Editing a nanobody against a YchJ-like protein from Fusobacterium

Target, a YchJ-like middle NTF2-like domain-containing protein, possibly just one domain of it: MSNPKTALELMKARYEAYTKGNIEFIKNTHDPKTAKGIDWKEAEEWSKNSKWLGLEIVETIAGTQFDKEGIVEFKARYVDLISGEEVVHHERSYFVKKGRHWYYKGWLPIK

Starting nanobody: DVQLVESGGGLVQPGGSLRLSCAASESLSRKYIIAWYRQGPGEQRELVAVIDFMLQIYYADSVKGRFTISRDNAKNMVYLLMSNLRPEDTAVYYCNRYNSGPWGQGTQVTVSS

Modelled complex:
């Protein structure tokens, strides 16, 4: 399915895109207003220099096909291939729906 | 392991500006998320601003529009530019990896007329 219907579906698709180095999908699903100033080279390096170990969904708030906003809190585990360290990336991600498409807008503080 | 050292604090009058610096021992292009926190007298430490390795930024509501966080990977520095300072901004300011410890010494900011 090329068009995620919920914030959670988009978040999972973006995780998969990171595991495959598909930064174009990441850029195309990022809200343009918050994408300004992002260092996409760093995003690509993170994607390609990590051995991704899995995704755990901690919580979802709204973000259904009938909502215009959603929050997904998750943990993504990976090995940093440069240092060899196992890392847990813990993020509380904010998503917005524009028209029929969901976009990642940014992260929020955890708690 | 990254080591982070705060500097740039001082005494400033209300309405003034001050830039805090956070010096890192290694490249911040490693996937570190860096935050500024502060702790006022008798208060709990609170989050002020966060910047990740892709330059995404968050500000606490109390400082939004007045404080600017920035990152210079070439210099291994994170900065907090504080403008339009108020007495309630008086605190020890700490930089650290987001949601990580241990805490450094911090740098004291005092806003007093």
């Amino acid at each position: 399915m090329s068009n995620p219907k919920t914030a959670l579906e988009l978040m999972k698709a973006r995780y998969e895109a990171y595991t495959k180095g598909n930064i174009e999908f990441i850029k195309n699903t990022h809200d343009p207003k918050t994408a300004k100033g992002i260092d996409w080279k760093e995003a690509e390096e993170w994607s390609k220099n990590s051995k991704w170990l899995g995704l755990e969904i901690v919580e979802t708030i709204a973000g259904t096909q009938f909502d215009k906003e959603g929050i997904v809190e998750f943990k993504a585990r990976y090995v940093d291939l440069i240092s060899g360290e196992e890392v847990v990336h813990h993020e509380r991600s904010y998503f917005v729906k524009k028209g029929r498409h969901w976009y990642y807008k940014g992260w929020l503080p955890i708690k | 392991d990254v080591q982070l050292v705060e500097s740039g604090g001082g005494l400033v009058q209300p309405g003034g500006s001050l830039r805090l610096s956070c010096a890192a021992s290694e490249s911040l292009s490693r996937k570190y998320i860096i935050a500024w926190y502060r702790q006022g007298p008798g208060e709990q430490r609170e989050l002020v601003a966060v910047i990740d390795f892709m330059l995404q930024i968050y500000y606490a509501d109390s400082v939004k529009g007045r404080f600017t966080i920035s990152r210079d990977n070439a210099k291994n520095m994170v900065y907090l530019l504080m403008s339009n300072l108020r007495p309630e901004d008086t605190a020890v300011y700490y930089c650290n990896r987001y949601n990580s410890g241990p805490w450094g010494q911090g740098t004291q900011v005092t806003v007093s007329s």

The target site included helical residues such as Glu42 and Trp46, strand residues such as Tyr78, His89 and Trp107, and loops bearing Ile38, Asp39, Pro109 and Ile110. The nanobody initially met it mostly through CDR2. Numbering runs sequentially along each chain, without an antibody scheme. Every structure and binding outcome here was computed, and none was measured in the lab.

The first step put tyrosine in place of the binder's Phe53 and serine in place of Tyr58. In CDR2, Phe53 had rested on target Trp46, and Tyr58 on Trp107 and Pro109. The variant was expected to bind far less tightly than the starting design, the current lead. No reliable pose emerged. Losing the ring at 58 may have hurt, but the edits were not separated.

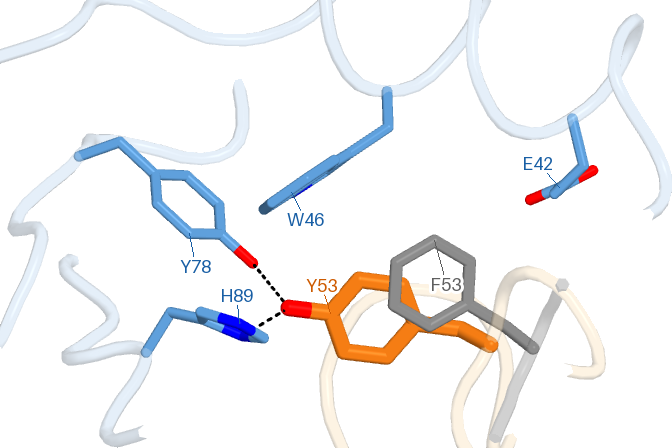
Tyrosine in place of Phe53 near target Trp46 and Tyr78, with the old side chain gray, the new one orange and target residues blue. Each close-up shows one of several predicted models, with close polar atoms joined by dashes; some don't hold up in repeat predictions, and the text doesn't count them.

Next came valine in place of Gln56, which lay against target Ile38 and Trp107, and asparagine in place of Ile57, which had no steady contact. This was a worse predicted binder than the current lead. Val56 kept both partners and Asn57 grazed Trp107. Contacts appeared elsewhere too, including a salt bridge from binder Lys31 to target Glu85, so the contacts did not explain the decline.

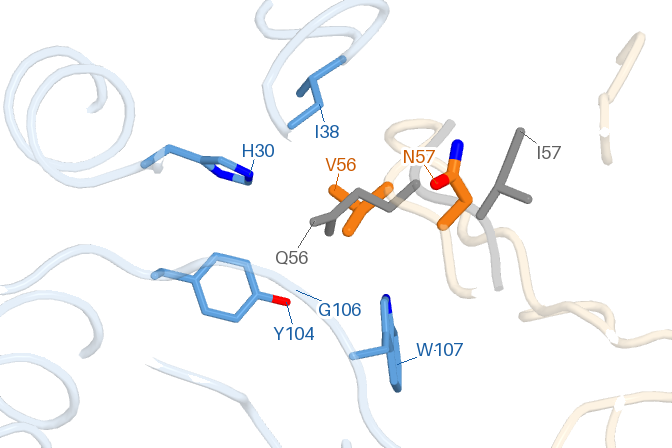
Valine in place of Gln56 and asparagine in place of Ile57, near target Ile38 and Trp107.

In CDR1, valine went in place of Lys31, which only brushed target Glu45. The variant bound far worse in the prediction and had no dependable pose. So faint a contact hardly explained that, though a positive charge may have suited this acidic surface.

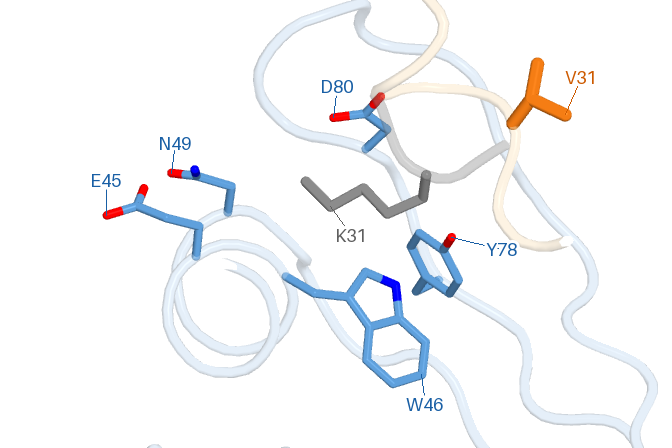
Valine in place of Lys31, near target Glu45 and Asp80.

Tyrosine in place of Ser29 changed a CDR1 residue with no stable target contact. Against the current lead, its predicted binding was judged worse. The ring lay on target Glu42, perhaps a poor partner because a carboxylate prefers water to an aromatic face.

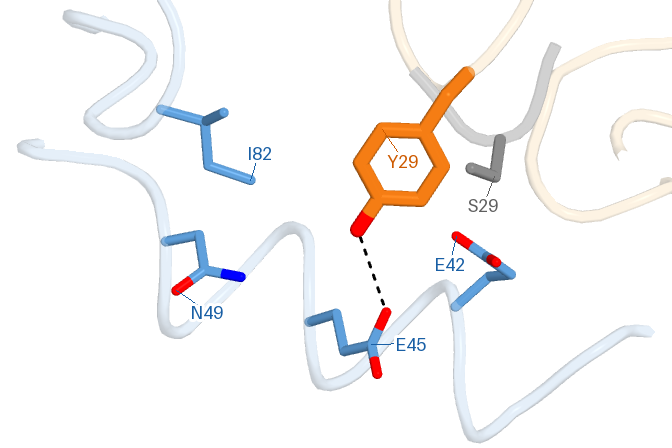
Tyrosine in place of Ser29, near target Glu42 and Glu45.

Another step combined lysine in place of Arg30, which skimmed target Glu85, with methionine in place of Asp52, which hydrogen-bonded to Trp107. Predicted binding went down sharply, and the pose was uncertain. Methionine is a poor substitute for a carboxylate in hydrogen bonding, although either edit could have been responsible.

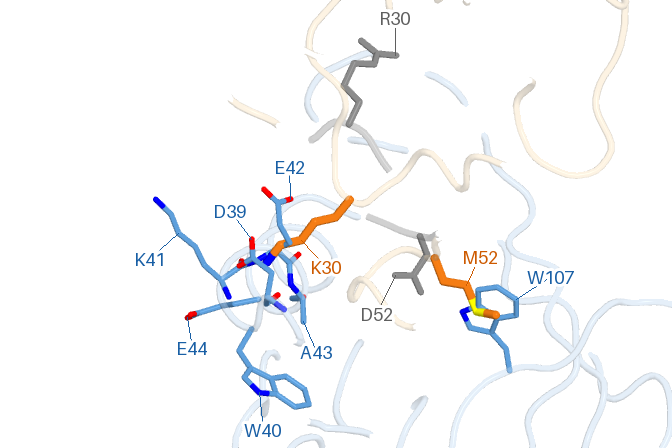
Methionine in place of Asp52 and lysine in place of Arg30, laid onto the earlier pose, with target Asp39, Glu42 and Trp107.

Methionine in place of Gln56 revisited the CDR2 position touching target Ile38 and Trp107. The predicted direction for binding was downward. Met56 kept those contacts and reached His30, Tyr104 and Gly106 as well. Touching more did not help, possibly because this spot preferred a polar side chain.

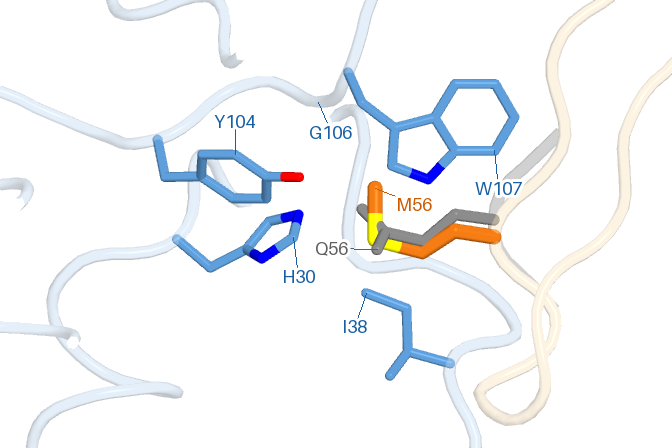
Methionine in place of Gln56, among target His30, Ile38, Tyr104 and Trp107.

Then came isoleucine in place of Val50, which sat against target Trp107, with asparagine in place of Gln56, the neighbor of Ile38 and Trp107. The variant was expected to bind far more tightly and became the current lead. Ile50 had no steady contact and Asn56 kept only Ile38, but the binder's Ile33, Asp52 and Tyr98 now packed against Trp107. The pair may have let the nanobody settle better around that indole ring, though neither edit could be credited alone.

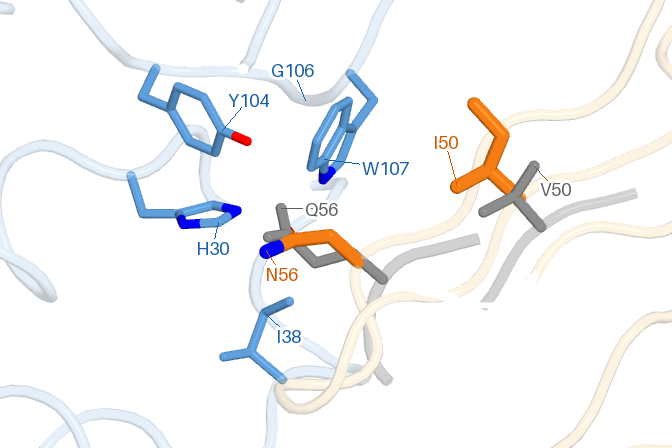
Asparagine in place of Gln56 and isoleucine in place of Val50, near target Ile38 and Trp107.

The following step tried isoleucine in place of Leu55, which leaned on target Asp39, and phenylalanine in place of Asn56, which leaned on Ile38. This was a far worse predicted binder than the current lead, with no trustworthy pose. Branching at 55 or a bulky ring at 56 might have disturbed the CDR2 turn.

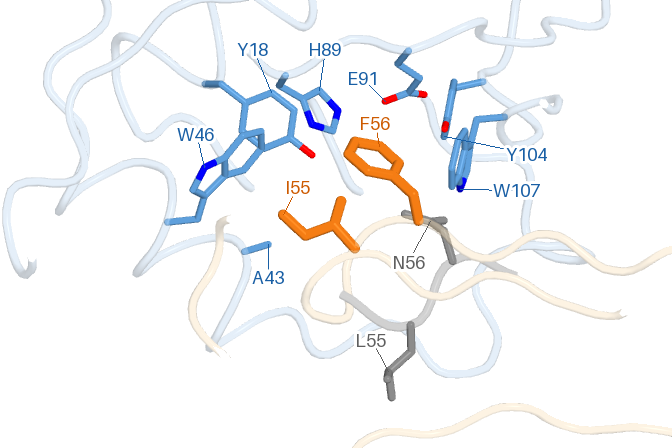
Phenylalanine in place of Asn56 and isoleucine in place of Leu55, with target Trp46, Tyr104 and Trp107.

Glutamine in place of Phe53 removed the CDR2 ring that lay on target Trp46. The variant bound better in the model and took over as the current lead. Gln53 hydrogen-bonded to target Tyr78, while binder Arg30 gained hydrogen bonds from its backbone to Trp46 and Tyr78 and packed on Ile82. A slimmer, polar side chain probably both satisfied Tyr78 and let CDR1 approach.

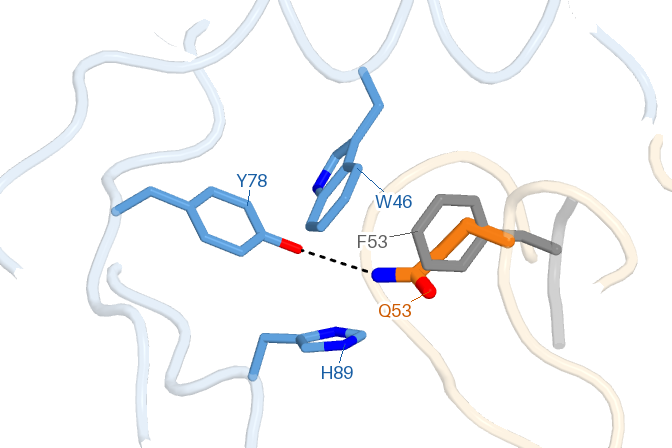
Glutamine in place of Phe53, beside target Trp46, Tyr78 and His89.

Glutamate in place of Lys31 was paired with threonine in place of Asp52. By now Lys31 formed a salt bridge with target Glu85 and touched Asp80 and Val87, while Asp52 bonded to and packed on Trp107, close to the like-charged Glu91. Predicted binding was judged far worse than the current lead's, with no convincing pose. Glu31 would have faced acidic neighbors, and Thr52 lacked the carboxylate, so both were suspects.

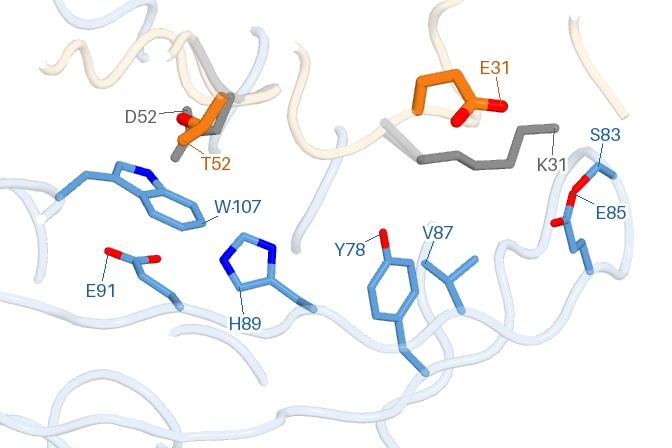
Glutamate in place of Lys31 and threonine in place of Asp52, laid onto the earlier pose, near target Glu85, Glu91 and Trp107.

Tyrosine in place of Asp52 and arginine in place of Tyr58 altered two CDR2 partners of target Trp107, the latter also touching Pro109. Predicted binding fell steeply, and the model found no firm pose. Together the edits plausibly dismantled the fit around Trp107.

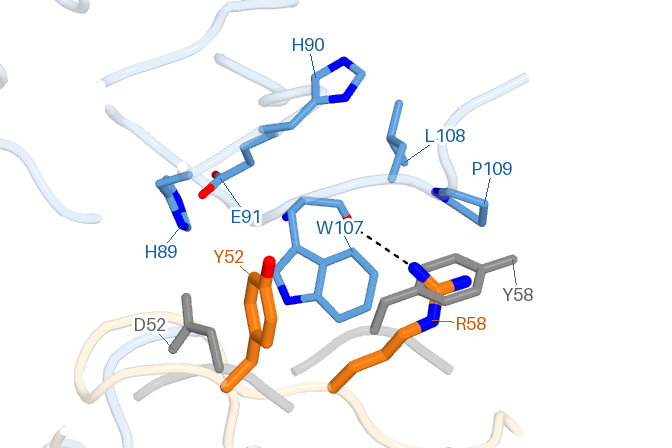
Tyrosine in place of Asp52 and arginine in place of Tyr58, near target Glu91, Trp107 and Pro109.

Glycine in place of Leu55 removed the side chain resting on target Asp39. Predicted binding showed no real movement, and the current lead stayed. Gly55 only grazed Gly37 and Ile38, while new hydrogen bonds joined binder Ser29 to target Glu42 and binder Gln53 to target His89. Either the leucine contributed little or those bonds made up for it.

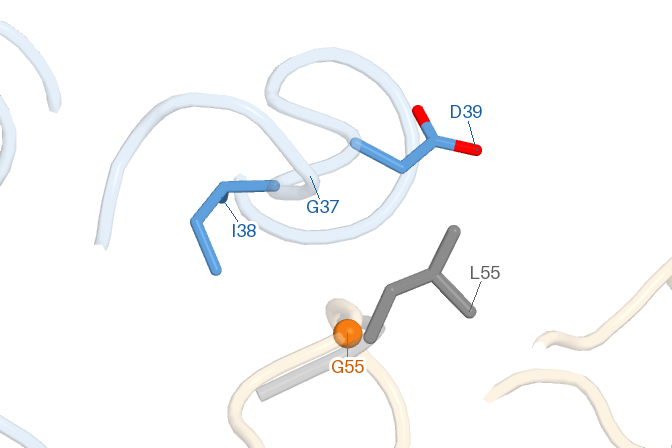
Glycine in place of Leu55, beside target Gly37, Ile38 and Asp39.

Next were isoleucine in place of Lys31, which paired with target Glu85, and tyrosine in place of Gln53, which bonded to Tyr78. The variant was expected to bind far less tightly than the current lead and could not be placed with confidence. Losing the charge and restoring a ring at 53 may both have cost something.

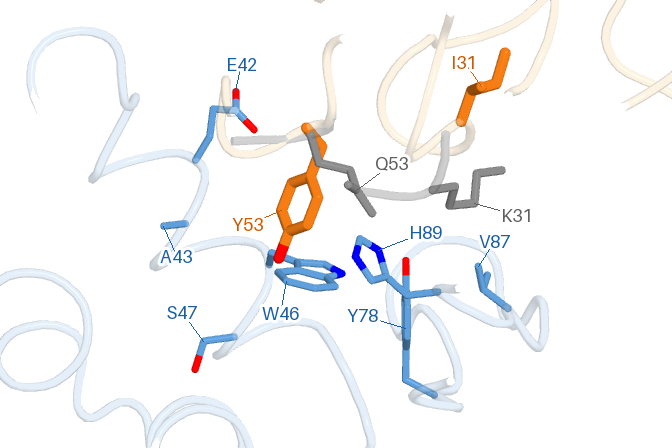
Isoleucine in place of Lys31 and tyrosine in place of Gln53, laid onto the earlier pose, near target Trp46, Tyr78 and Val87.

Asparagine in place of Asp52 neutralized the residue that bonded to target Trp107 near Glu91, while keeping its shape. This was a far worse predicted binder than the current lead, without a credible pose. Any relief of repulsion from Glu91 was apparently outweighed, perhaps because a carboxylate accepts the indole's hydrogen bond better than an amide does.

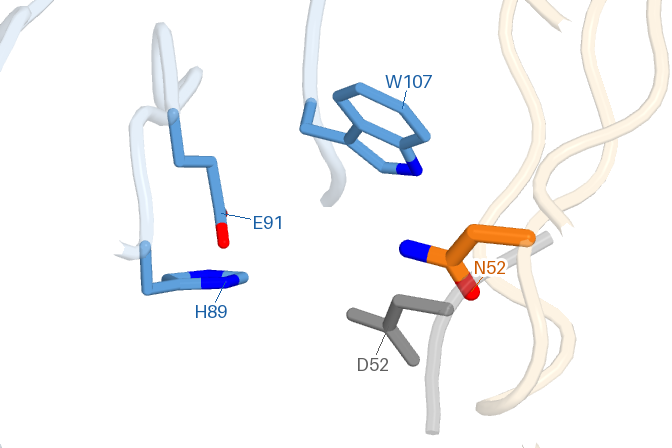
Asparagine in place of Asp52, near target His89, Glu91 and Trp107.

Asparagine in place of Asp52 was then combined with phenylalanine in place of Gln53, changing the hydrogen-bond partners of target Trp107 and Tyr78. The variant bound far worse in the prediction. Asn52 touched Trp107 without bonding to it, and Phe53 lay on Glu42 and Trp46. Binder Asn56 gained a bond to target Tyr104, but binder Arg30 lost its backbone bonds and its contact with Ile82. That fitted the idea that a ring at 53 held CDR1 away.

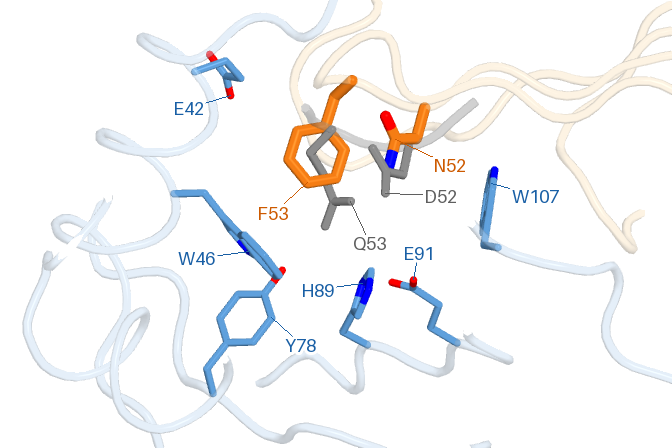
Phenylalanine in place of Gln53 and asparagine in place of Asp52, near target Trp46, Tyr78 and Trp107.

In CDR3, leucine went in place of Asn99, which lightly touched target His90 and Ile110. Its predicted binding was judged far worse than the current lead's. Leu99 packed on Ile110, a reasonable hydrophobic pairing, so the contacts left the loss unexplained.

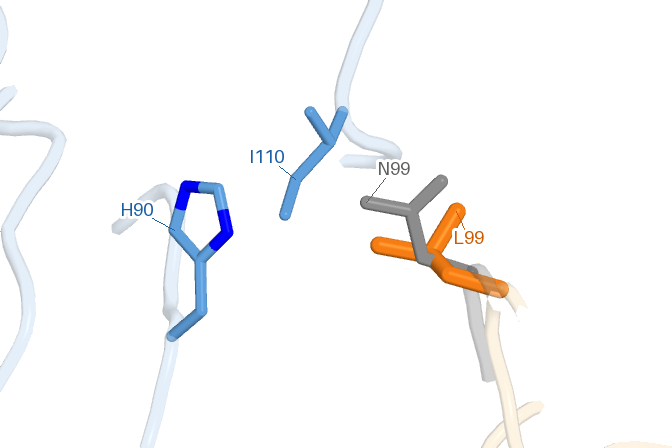
Leucine in place of Asn99, near target His90 and Ile110.

Leucine in place of Arg30 came with aspartate in place of Tyr58. Arg30 had backbone bonds to target Trp46 and Tyr78, packing on Trp46 and Ile82, and a salt bridge with Asp80, while Tyr58 covered Trp107 and Pro109. Predicted binding dropped a long way, leaving no reliable pose. Giving up a salt bridge and an aromatic contact together was the likely cause.

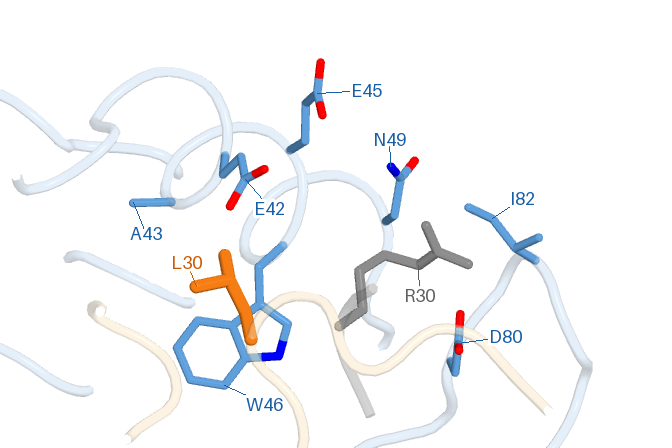
Leucine in place of Arg30, near target Trp46, Asp80 and Ile82.

Valine in place of Ile33, a CDR1 residue against target His89 and Trp107, was tried with isoleucine in place of Met54, which packed on Tyr18, Ala43 and Trp46 and bonded backbone to backbone with Asp39. The predicted direction was upward, making this the current lead. Val33 kept Trp107, and Ile54 kept the backbone bond while packing on Ile38, Glu42 and Ala43. Binder Gln53 gained a bond to target His89, and binder Lys31 reached Ser83. The more compact side chains together may have allowed a closer fit, even though binder Asn73 lost a bond to target Glu42 and binder Glu26 neared the like-charged Glu85.

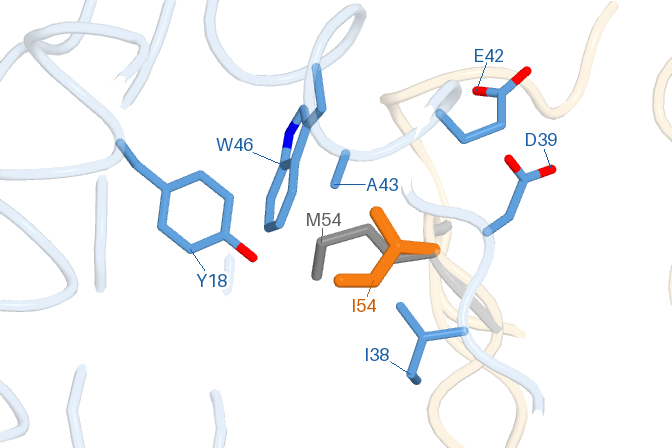
Isoleucine in place of Met54, among target Ile38, Asp39, Glu42 and Ala43.

That design was the best overall, with a confidently modelled interface and far better predicted binding than the start. It carried Val33, Ile50, Gln53, Ile54 and Asn56.

Final nanobody: DVQLVESGGGLVQPGGSLRLSCAASESLSRKYVIAWYRQGPGEQRELVAIIDQILNIYYADSVKGRFTISRDNAKNMVYLLMSNLRPEDTAVYYCNRYNSGPWGQGTQVTVSS

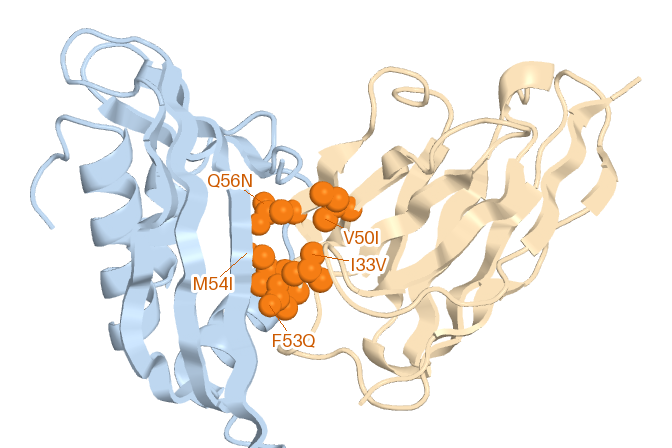
The final complex, with the target pale blue, the binder pale orange and side chains that differ from the start as orange spheres.

The predictions favored a binder that surrounded target Trp107, with aspartate at 52 for the hydrogen bond, aliphatic residues at 33 and 50, and tyrosines at 58 and 98 that also reached Pro109 and Ile110, respectively. They favored glutamine at 53 for target Tyr78 and His89, and the binder's Arg30 and Lys31 opposite acidic Asp80 and Glu85. The best design also had a compact hydrophobic residue at 54, its backbone bonded to target Asp39, and a small polar one at 56, though both arrived in paired edits. Position 55 tolerated glycine.

The predictions argued against replacing the binder's Asp52, even with asparagine, and against removing the positive charge at 31. Rings at 29 or 53, hydrophobic residues at 56 and leucine at 99 also fared poorly, as did every paired edit that replaced Arg30 or Tyr58. Extra contact alone was no guide to better predicted binding.